# Mutating a minibinder against a Corynebacterium VOC domain-containing protein

The target is a VOC domain-containing protein from an unclassified Corynebacterium, possibly a single domain of it: MTNLSISIGAINVLADNPTKLAGFWSEVTGGTTHPSHDDVYLAPDNPSGFAMFFRKSSTPLWTMAPSRTHVDLTVPYGQRESTVERLIDLGAQGLWSITDEHPHVQWTTMKDPEGNLFCIAEHPPVDTY

The starting minibinder: SVYENLTLQDVARVLYREGFSKNDIVYIMGSVDNILEDAESKGEDSFVLILYETDDKGDDWKITVVWRNGRFILDLEKL

The predicted pose of the binder on its target:
């Protein structure tokens, strides 16, 4: 392992409506929104969290092909389904789940209110002697 | 291999069992859902999507997704 001090400063997201999208992600992460002109900075609520920065797009963003990158979020084991239900109530869309996999990870893939893909994952305990 | 009468959920499961990575599945299924939403917004009742992707073992695939009347056909052809 290298001894590098690198951290995620902010995940940057182009948005049609930065205020509305940042509001959704504020409910996901517990962070606090900070508007700046047409953009919104979302500060994390704890030192181990991450920031997001929602920037107003100058053009409509819909595309047929999704991004090759997505945010992959982890919740405590046993909490994936309830988290997904809560996020749907907040405006996300639940798309599919992989749960009949090897017990190391189970996840649901979702879209946020602007169609950005992200995952909610939980990690089942590994059986040991 | 050809899988018929699938839900969206079923398509994701088949891709996973065939050895596609999480990132590949997210991309493929994201494409399917985007096209489905577009087709539904236009009142279309069918579409065909063809993708070429490489699995975790380095094998290349032709992936054909057919949607018709609310169900999917998935045709996976290893190249």
């Amino acid at each position: 392992m290298t001894n590098l001090s690198i951290s995620i400063g902010a995940i940057n997201v182009l948005a049609d409506n930065p205020t509305k999208l940042a509001g959704f992600w504020s409910e996901v992460t517990g962070g606090t929104t900070h508007p700046s002109h047409d953009d919104v900075y979302l500060a994390p609520d704890n030192p181990s969290g991450f920031a997001m920065f929602f920037r107003k797009s100058s053009t409509p963003l819909w595309t047929m092909a999704p991004s090759r990158t997505h945010v992959d979020l982890t919740v405590p084991y046993g909490q994936r389904e309830s988290t997904v239900e809560r996020l749907i109530d907040l405006g996300a869309q639940g798309l599919w789940s992989i749960t009949d996999e090897h017990p190391h990870v189970q996840w649901t893939t979702m879209k946020d209110p602007e169609g950005n893909l992200f995952c909610i994952a939980e990690h089942p305990p590994v059986d040991t002697y | 291999s050809v899988y018929e009468n699938l839900t969206l959920q079923d398509v994701a499961r088949v891709l996973y069992r065939e050895g596609f990575s999480k990132n590949d599945i997210v991309y493929i299924m994201g494409s399917v859902d985007n096209i489905l939403e577009d087709a539904e917004s236009k009142g279309e009742d069918s579409f065909v999507l063809i993708l070429y992707e490489t699995d975790d073992k380095g094998d290349d695939w032709k992936i054909t997704v057919v949607w018709r009347n609310g169900r999917f056909i998935l045709d996976l052809e290893k190249l």

All structures and binding outcomes here are computer predictions, not measurements.

## Round 1: Q9L

Does Q9L strengthen, weaken or preserve binding relative to the starting template?

It greatly weakens it, by this estimate. In the binder's first helix, Q9 rests against target W96 and hydrogen-bonds to the backbone of S97. Leucine cannot make that bond, a plausible cause, though the variant yields no reliable bound structure to inspect.

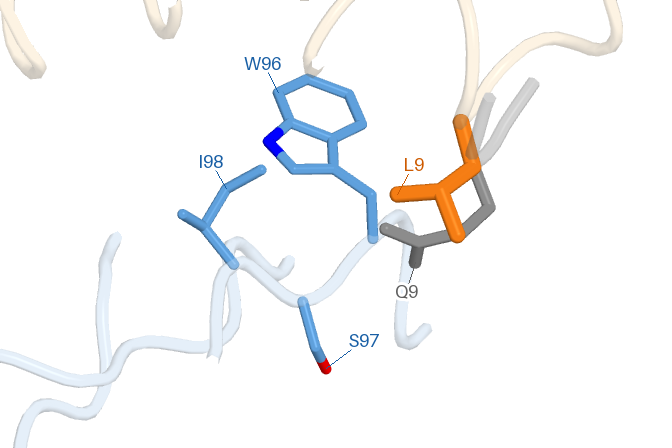
Q9L near target W96, S97 and I98, with the old side chain gray, the new one orange and target residues blue. Only one of the repeated predictions is pictured each time, with dashes for its possible hydrogen bonds; the text follows the consensus of the predictions, so the two can differ.

## Round 2: M29V + N34V

Does M29V + N34V gain or lose affinity?

It loses predicted affinity. In the binder's second helix, position 29 still meets target W96. V34 touches target M64 but gives up asparagine's hydrogen bonds to K111 and the T63 and M64 backbone. That may be the cost, though the mutations are not separated.

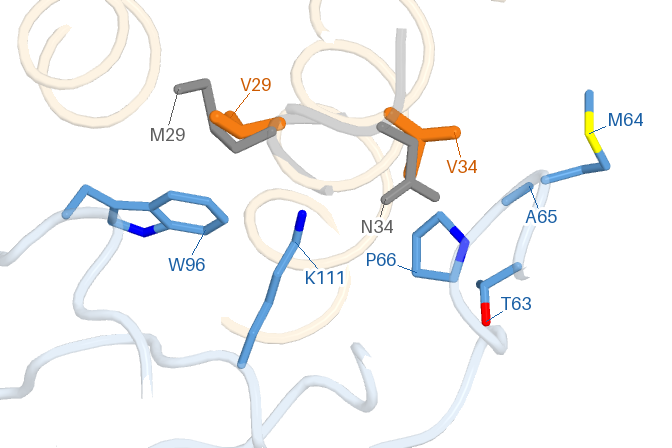
M29V + N34V near target T63, M64, W96 and K111.

## Round 3: E37A

How does E37A rate as a change to binding?

Harmful, the prediction says. Alanine removes the second helix's salt bridge from E37 to target K111 and makes no lasting contact, suggesting that the charge pairing matters.

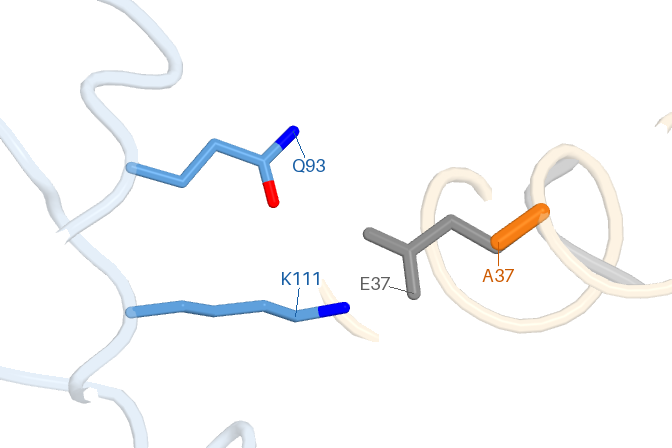
E37A near target Q93 and K111.

## Round 4: S31T + I35Y

Where does S31T + I35Y stand relative to the template?

Ahead in predicted binding, so it becomes the template. On the second helix, T31 only grazes target M64, A65 and P66, while Y35 lies against M64 as isoleucine did. Elsewhere, binder R17 gains a salt bridge to target E101, and binder D33 and D38 settle against target K111 and M64, respectively. Neither mutation can be credited alone.

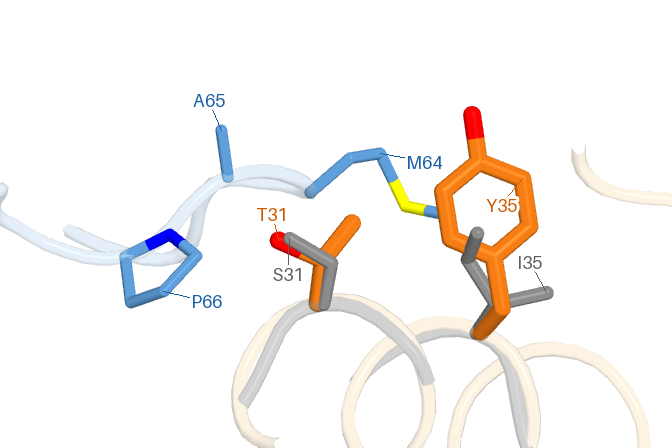
S31T + I35Y near target M64, A65 and P66.

## Round 5: Y35V

Is binding stronger, weaker or preserved with Y35V?

Preserved, by this estimate, and the template keeps Y35. Valine still reaches target M64, and binder T31 now nestles against it too, so an aromatic ring seems unnecessary here.

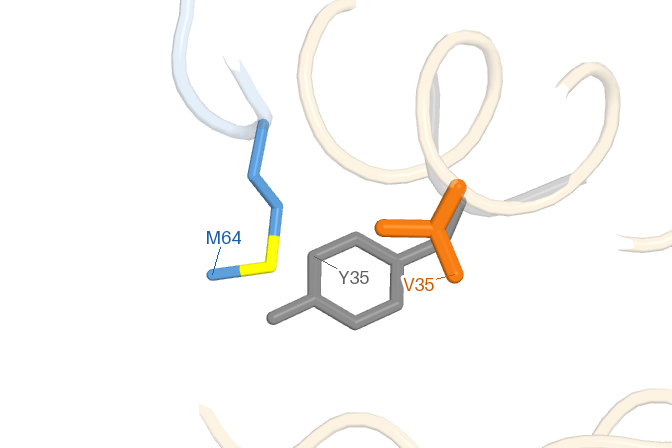
Y35V beside target M64.

## Round 6: K22F

Does affinity rise or fall with K22F?

Predicted affinity falls. K22, in the second helix, forms a salt bridge with target D72 and lies along W107 and C119. Phenylalanine touches target H102 and W107 instead, which apparently does not compensate for the missing charge.

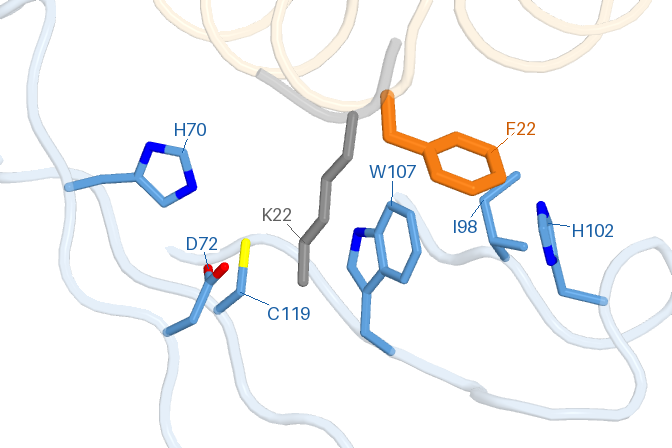
K22F near target D72, H102, W107 and C119.

## Round 7: A12I

How would you rate A12I for binding?

Neutral, as modelled, and it is not kept. This first-helix position retains target W96 and adds I98, but binder Q9 slips off W96. The gains and losses may cancel.

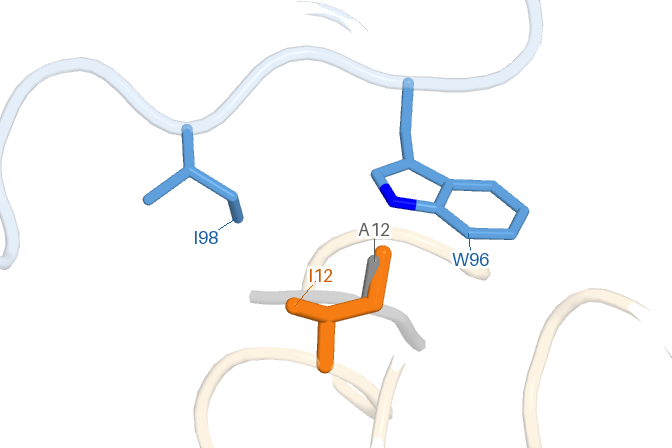
A12I beside target W96 and I98.

## Round 8: Y35K

Where does Y35K place against the template?

Level in predicted binding, so Y35 stays. Lysine also leans on target M64, presumably through the hydrocarbon part of its side chain.

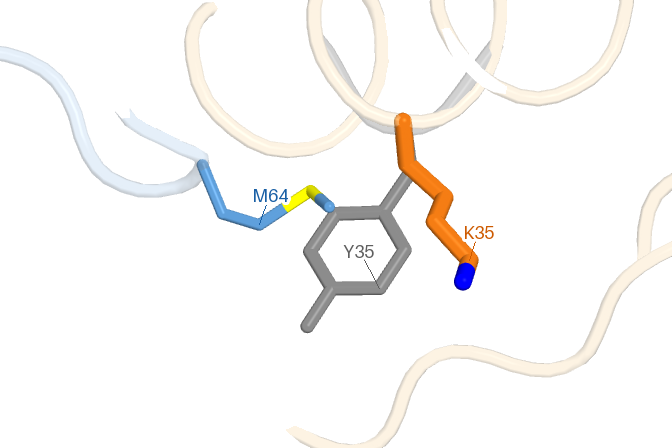
Y35K beside target M64.

## Round 9: I25S

Does I25S strengthen, weaken or preserve binding?

It weakens it, by this estimate. Both side chains merely brush target W96, so direct contacts explain little. Binder Y16 loses its contacts with target E101 and H102, hinting that isoleucine in the second helix helps position the first.

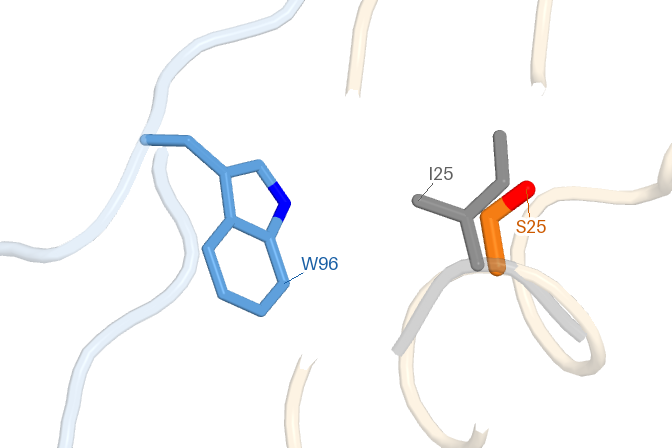
I25S near target W96.

## Round 10: K22D + Y35L

Does K22D + Y35L gain or lose affinity?

It suffers a large predicted loss. L35 maintains contact with target M64, while D22 keeps W107 but loses C119 and the D72 salt bridge. Repulsion between the two aspartates is a likely cause, although Y35L could contribute.

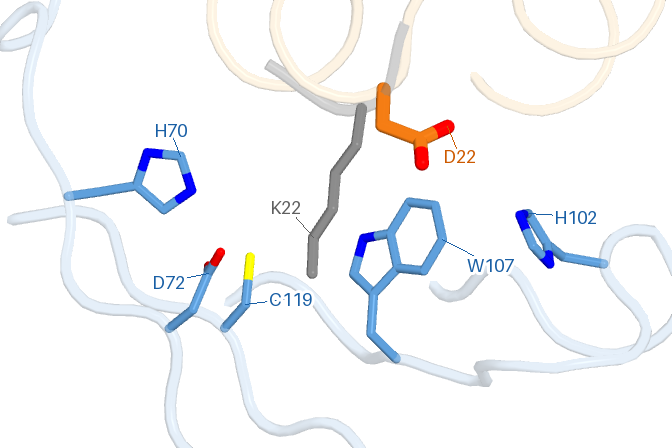
K22D near target D72, W107 and C119.

## Round 11: Y27L

What is the verdict on Y27L?

Harmful to modelled binding. Y27, on the second helix, covers target loop residues P66 and R68, whereas leucine reaches only R68. Binder E53 also loses its salt bridge to R68, so the broad ring may help organize this patch.

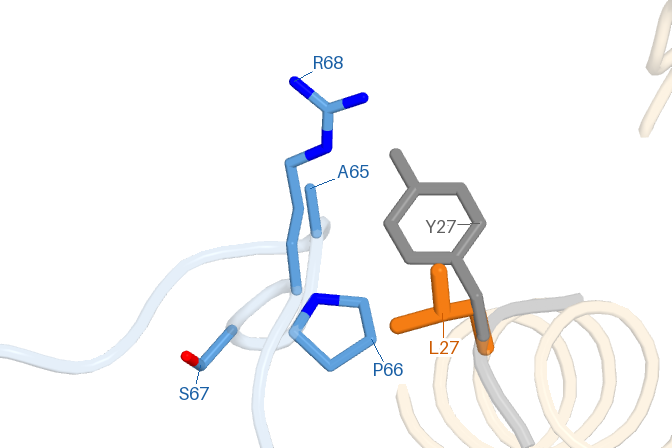
Y27L near target A65, P66, S67 and R68.

## Round 12: L8V + Y35E

Where does L8V + Y35E stand against the template?

Far behind in predicted binding. Position 8, in the first helix, only skims target L95 either way. E35 lets go of target M64, and binder N34 loses its hydrogen bonds to the target's T63 and M64 backbone. Glutamate seems the likelier culprit, but it is not tested alone.

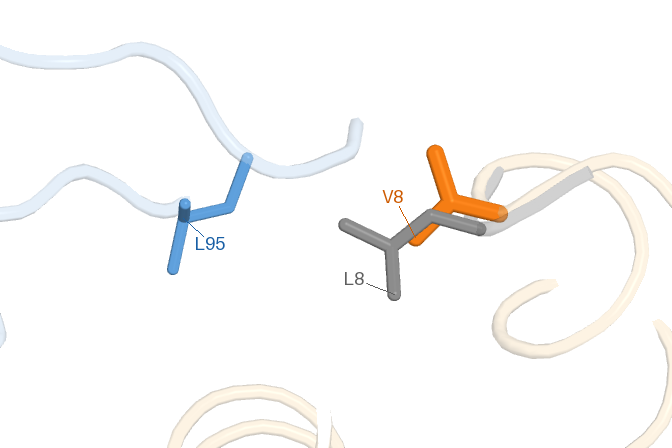
L8V near target L95.

## Round 13: T31N + D33E

Is binding strengthened, weakened or preserved by T31N + D33E?

Preserved, by this estimate, and neither mutation is kept. N31 settles against target P66. E33, also on the second helix, still touches target L95 and K111 but exchanges the K111 salt bridge for a hydrogen bond to Q93. Binder N34 loses its bond to target T63, so the changes may offset one another.

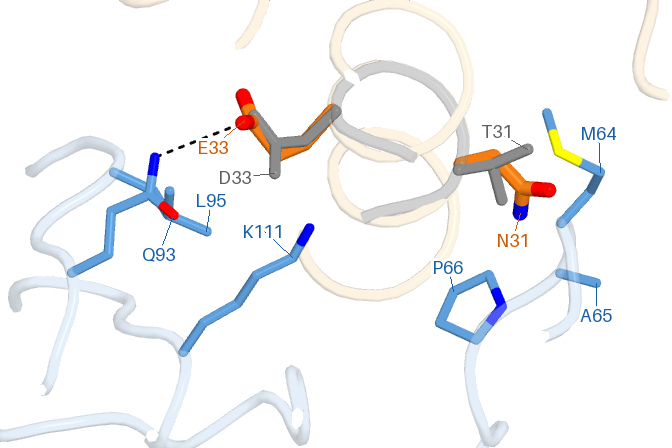
T31N + D33E near target P66, Q93, L95 and K111.

## Round 14: Q9D + V26W

Does Q9D + V26W raise or lower affinity?

It sharply lowers predicted affinity, leaving no trustworthy bound structure. V26, on the second helix, fits against target H70, T109 and L117, where tryptophan may be too bulky. Aspartate may also forfeit glutamine's bond to target S97. Either could be responsible.

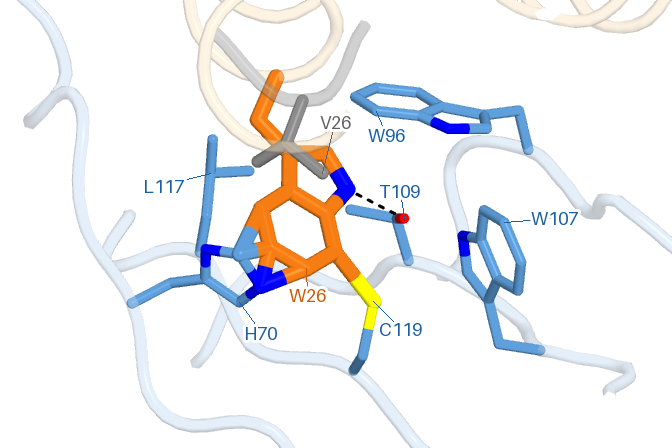
V26W near target H70, T109 and L117.

## Round 15: K22Y

How does K22Y rate for binding?

Very harmful, the prediction says. Tyrosine hydrogen-bonds to target D72 and retains W107 and C119, but cannot form a salt bridge. As with phenylalanine, binder Y16 loses target W107 and binder E53 loses target R68. Every replacement tried for K22 lacks positive charge, which is probably what this site needs.

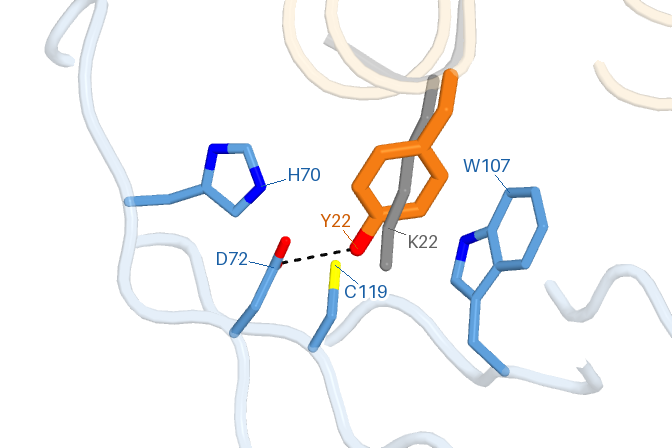
K22Y near target H70, D72, W107 and C119.

## Round 16: D33H

Where does D33H stand relative to the template?

Ahead in predicted binding, and it is carried forward. Histidine stays against target L95 and K111, with a hydrogen bond to K111 replacing the salt bridge. Its ring may cover their nonpolar surfaces better, while binder E37 still supplies a countercharge.

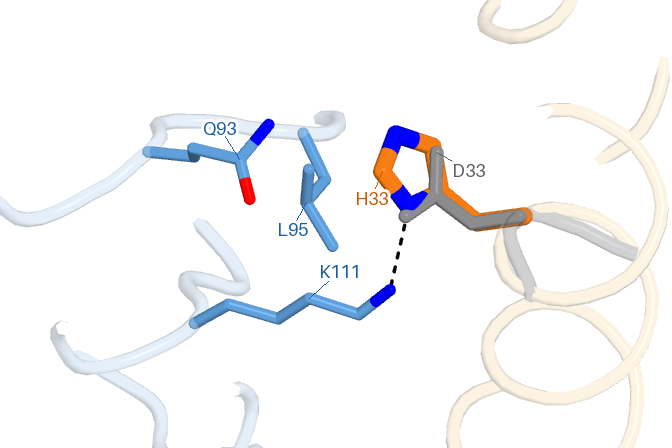
D33H near target Q93, L95 and K111.

## Round 17: M29A

Does M29A strengthen, weaken or preserve binding?

It strengthens it, by this estimate, and joins the template. Alanine still touches target W96, and binder L8 and I25 now close in on that ring. A smaller residue may let both helices seat better. Valine also drew I25 in during round 2, where N34V may have masked any benefit.

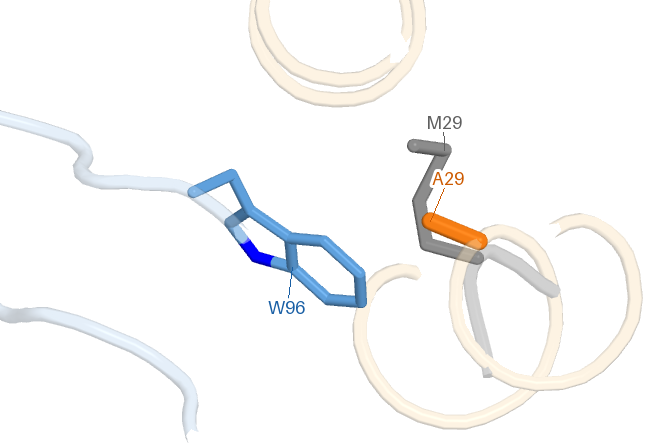
M29A beside target W96.

## Round 18: A12Q

Does A12Q gain or lose affinity?

It loses a great deal of predicted affinity. Glutamine adds target I98 to W96, but binder I25 leaves W96 and binder R17 loses its salt bridge to target D100, despite new polar contacts elsewhere. Since an earlier template tolerated isoleucine, burying a polar amide may matter more than size.

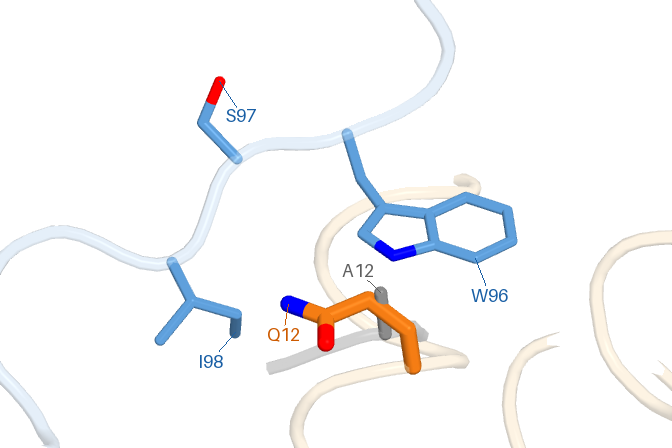
A12Q near target W96, S97 and I98.

## Which design ranks best?

The round 17 template, carrying M29A + S31T + D33H + I35Y, ranks best and is predicted to bind far better than the starting design, with a confidently modelled interface.

Its sequence: SVYENLTLQDVARVLYREGFSKNDIVYIAGTVHNYLEDAESKGEDSFVLILYETDDKGDDWKITVVWRNGRFILDLEKL

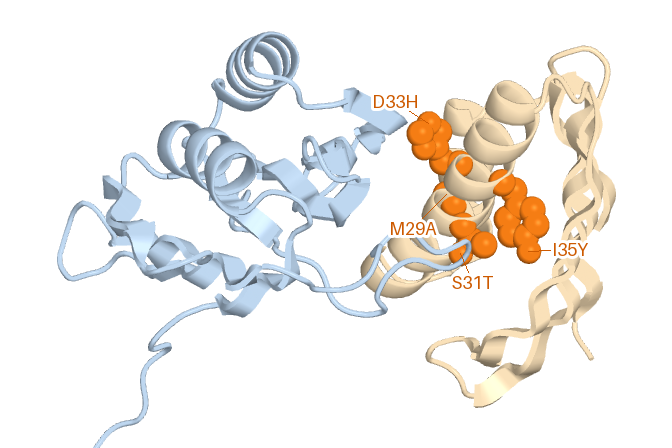
The final complex, with the target pale blue, the binder pale orange and side chains that differ from the start as orange spheres.

## What does this target want from a binder?

The predictions favor two helices fitted around target W96, using nonpolar binder residues L8, A12, I25 and a small A29, with Q9 bonding to the target's S97 backbone. They favor a positive K22 opposite target D72, a negative E37 and a histidine at 33 beside target K111, and an aromatic Y27 over target P66 and R68. Paired mutations suggest, less firmly, keeping binder V26 compact and N34 able to hydrogen-bond. Binder position 35 accepts tyrosine, valine or lysine against target M64.

On the binder, the predictions argue against replacing Q9 or K22, removing the E37 charge or Y27 ring, and putting polar residues at 12 or 25. Bulk at 26 and an acid at 35 are also suspect.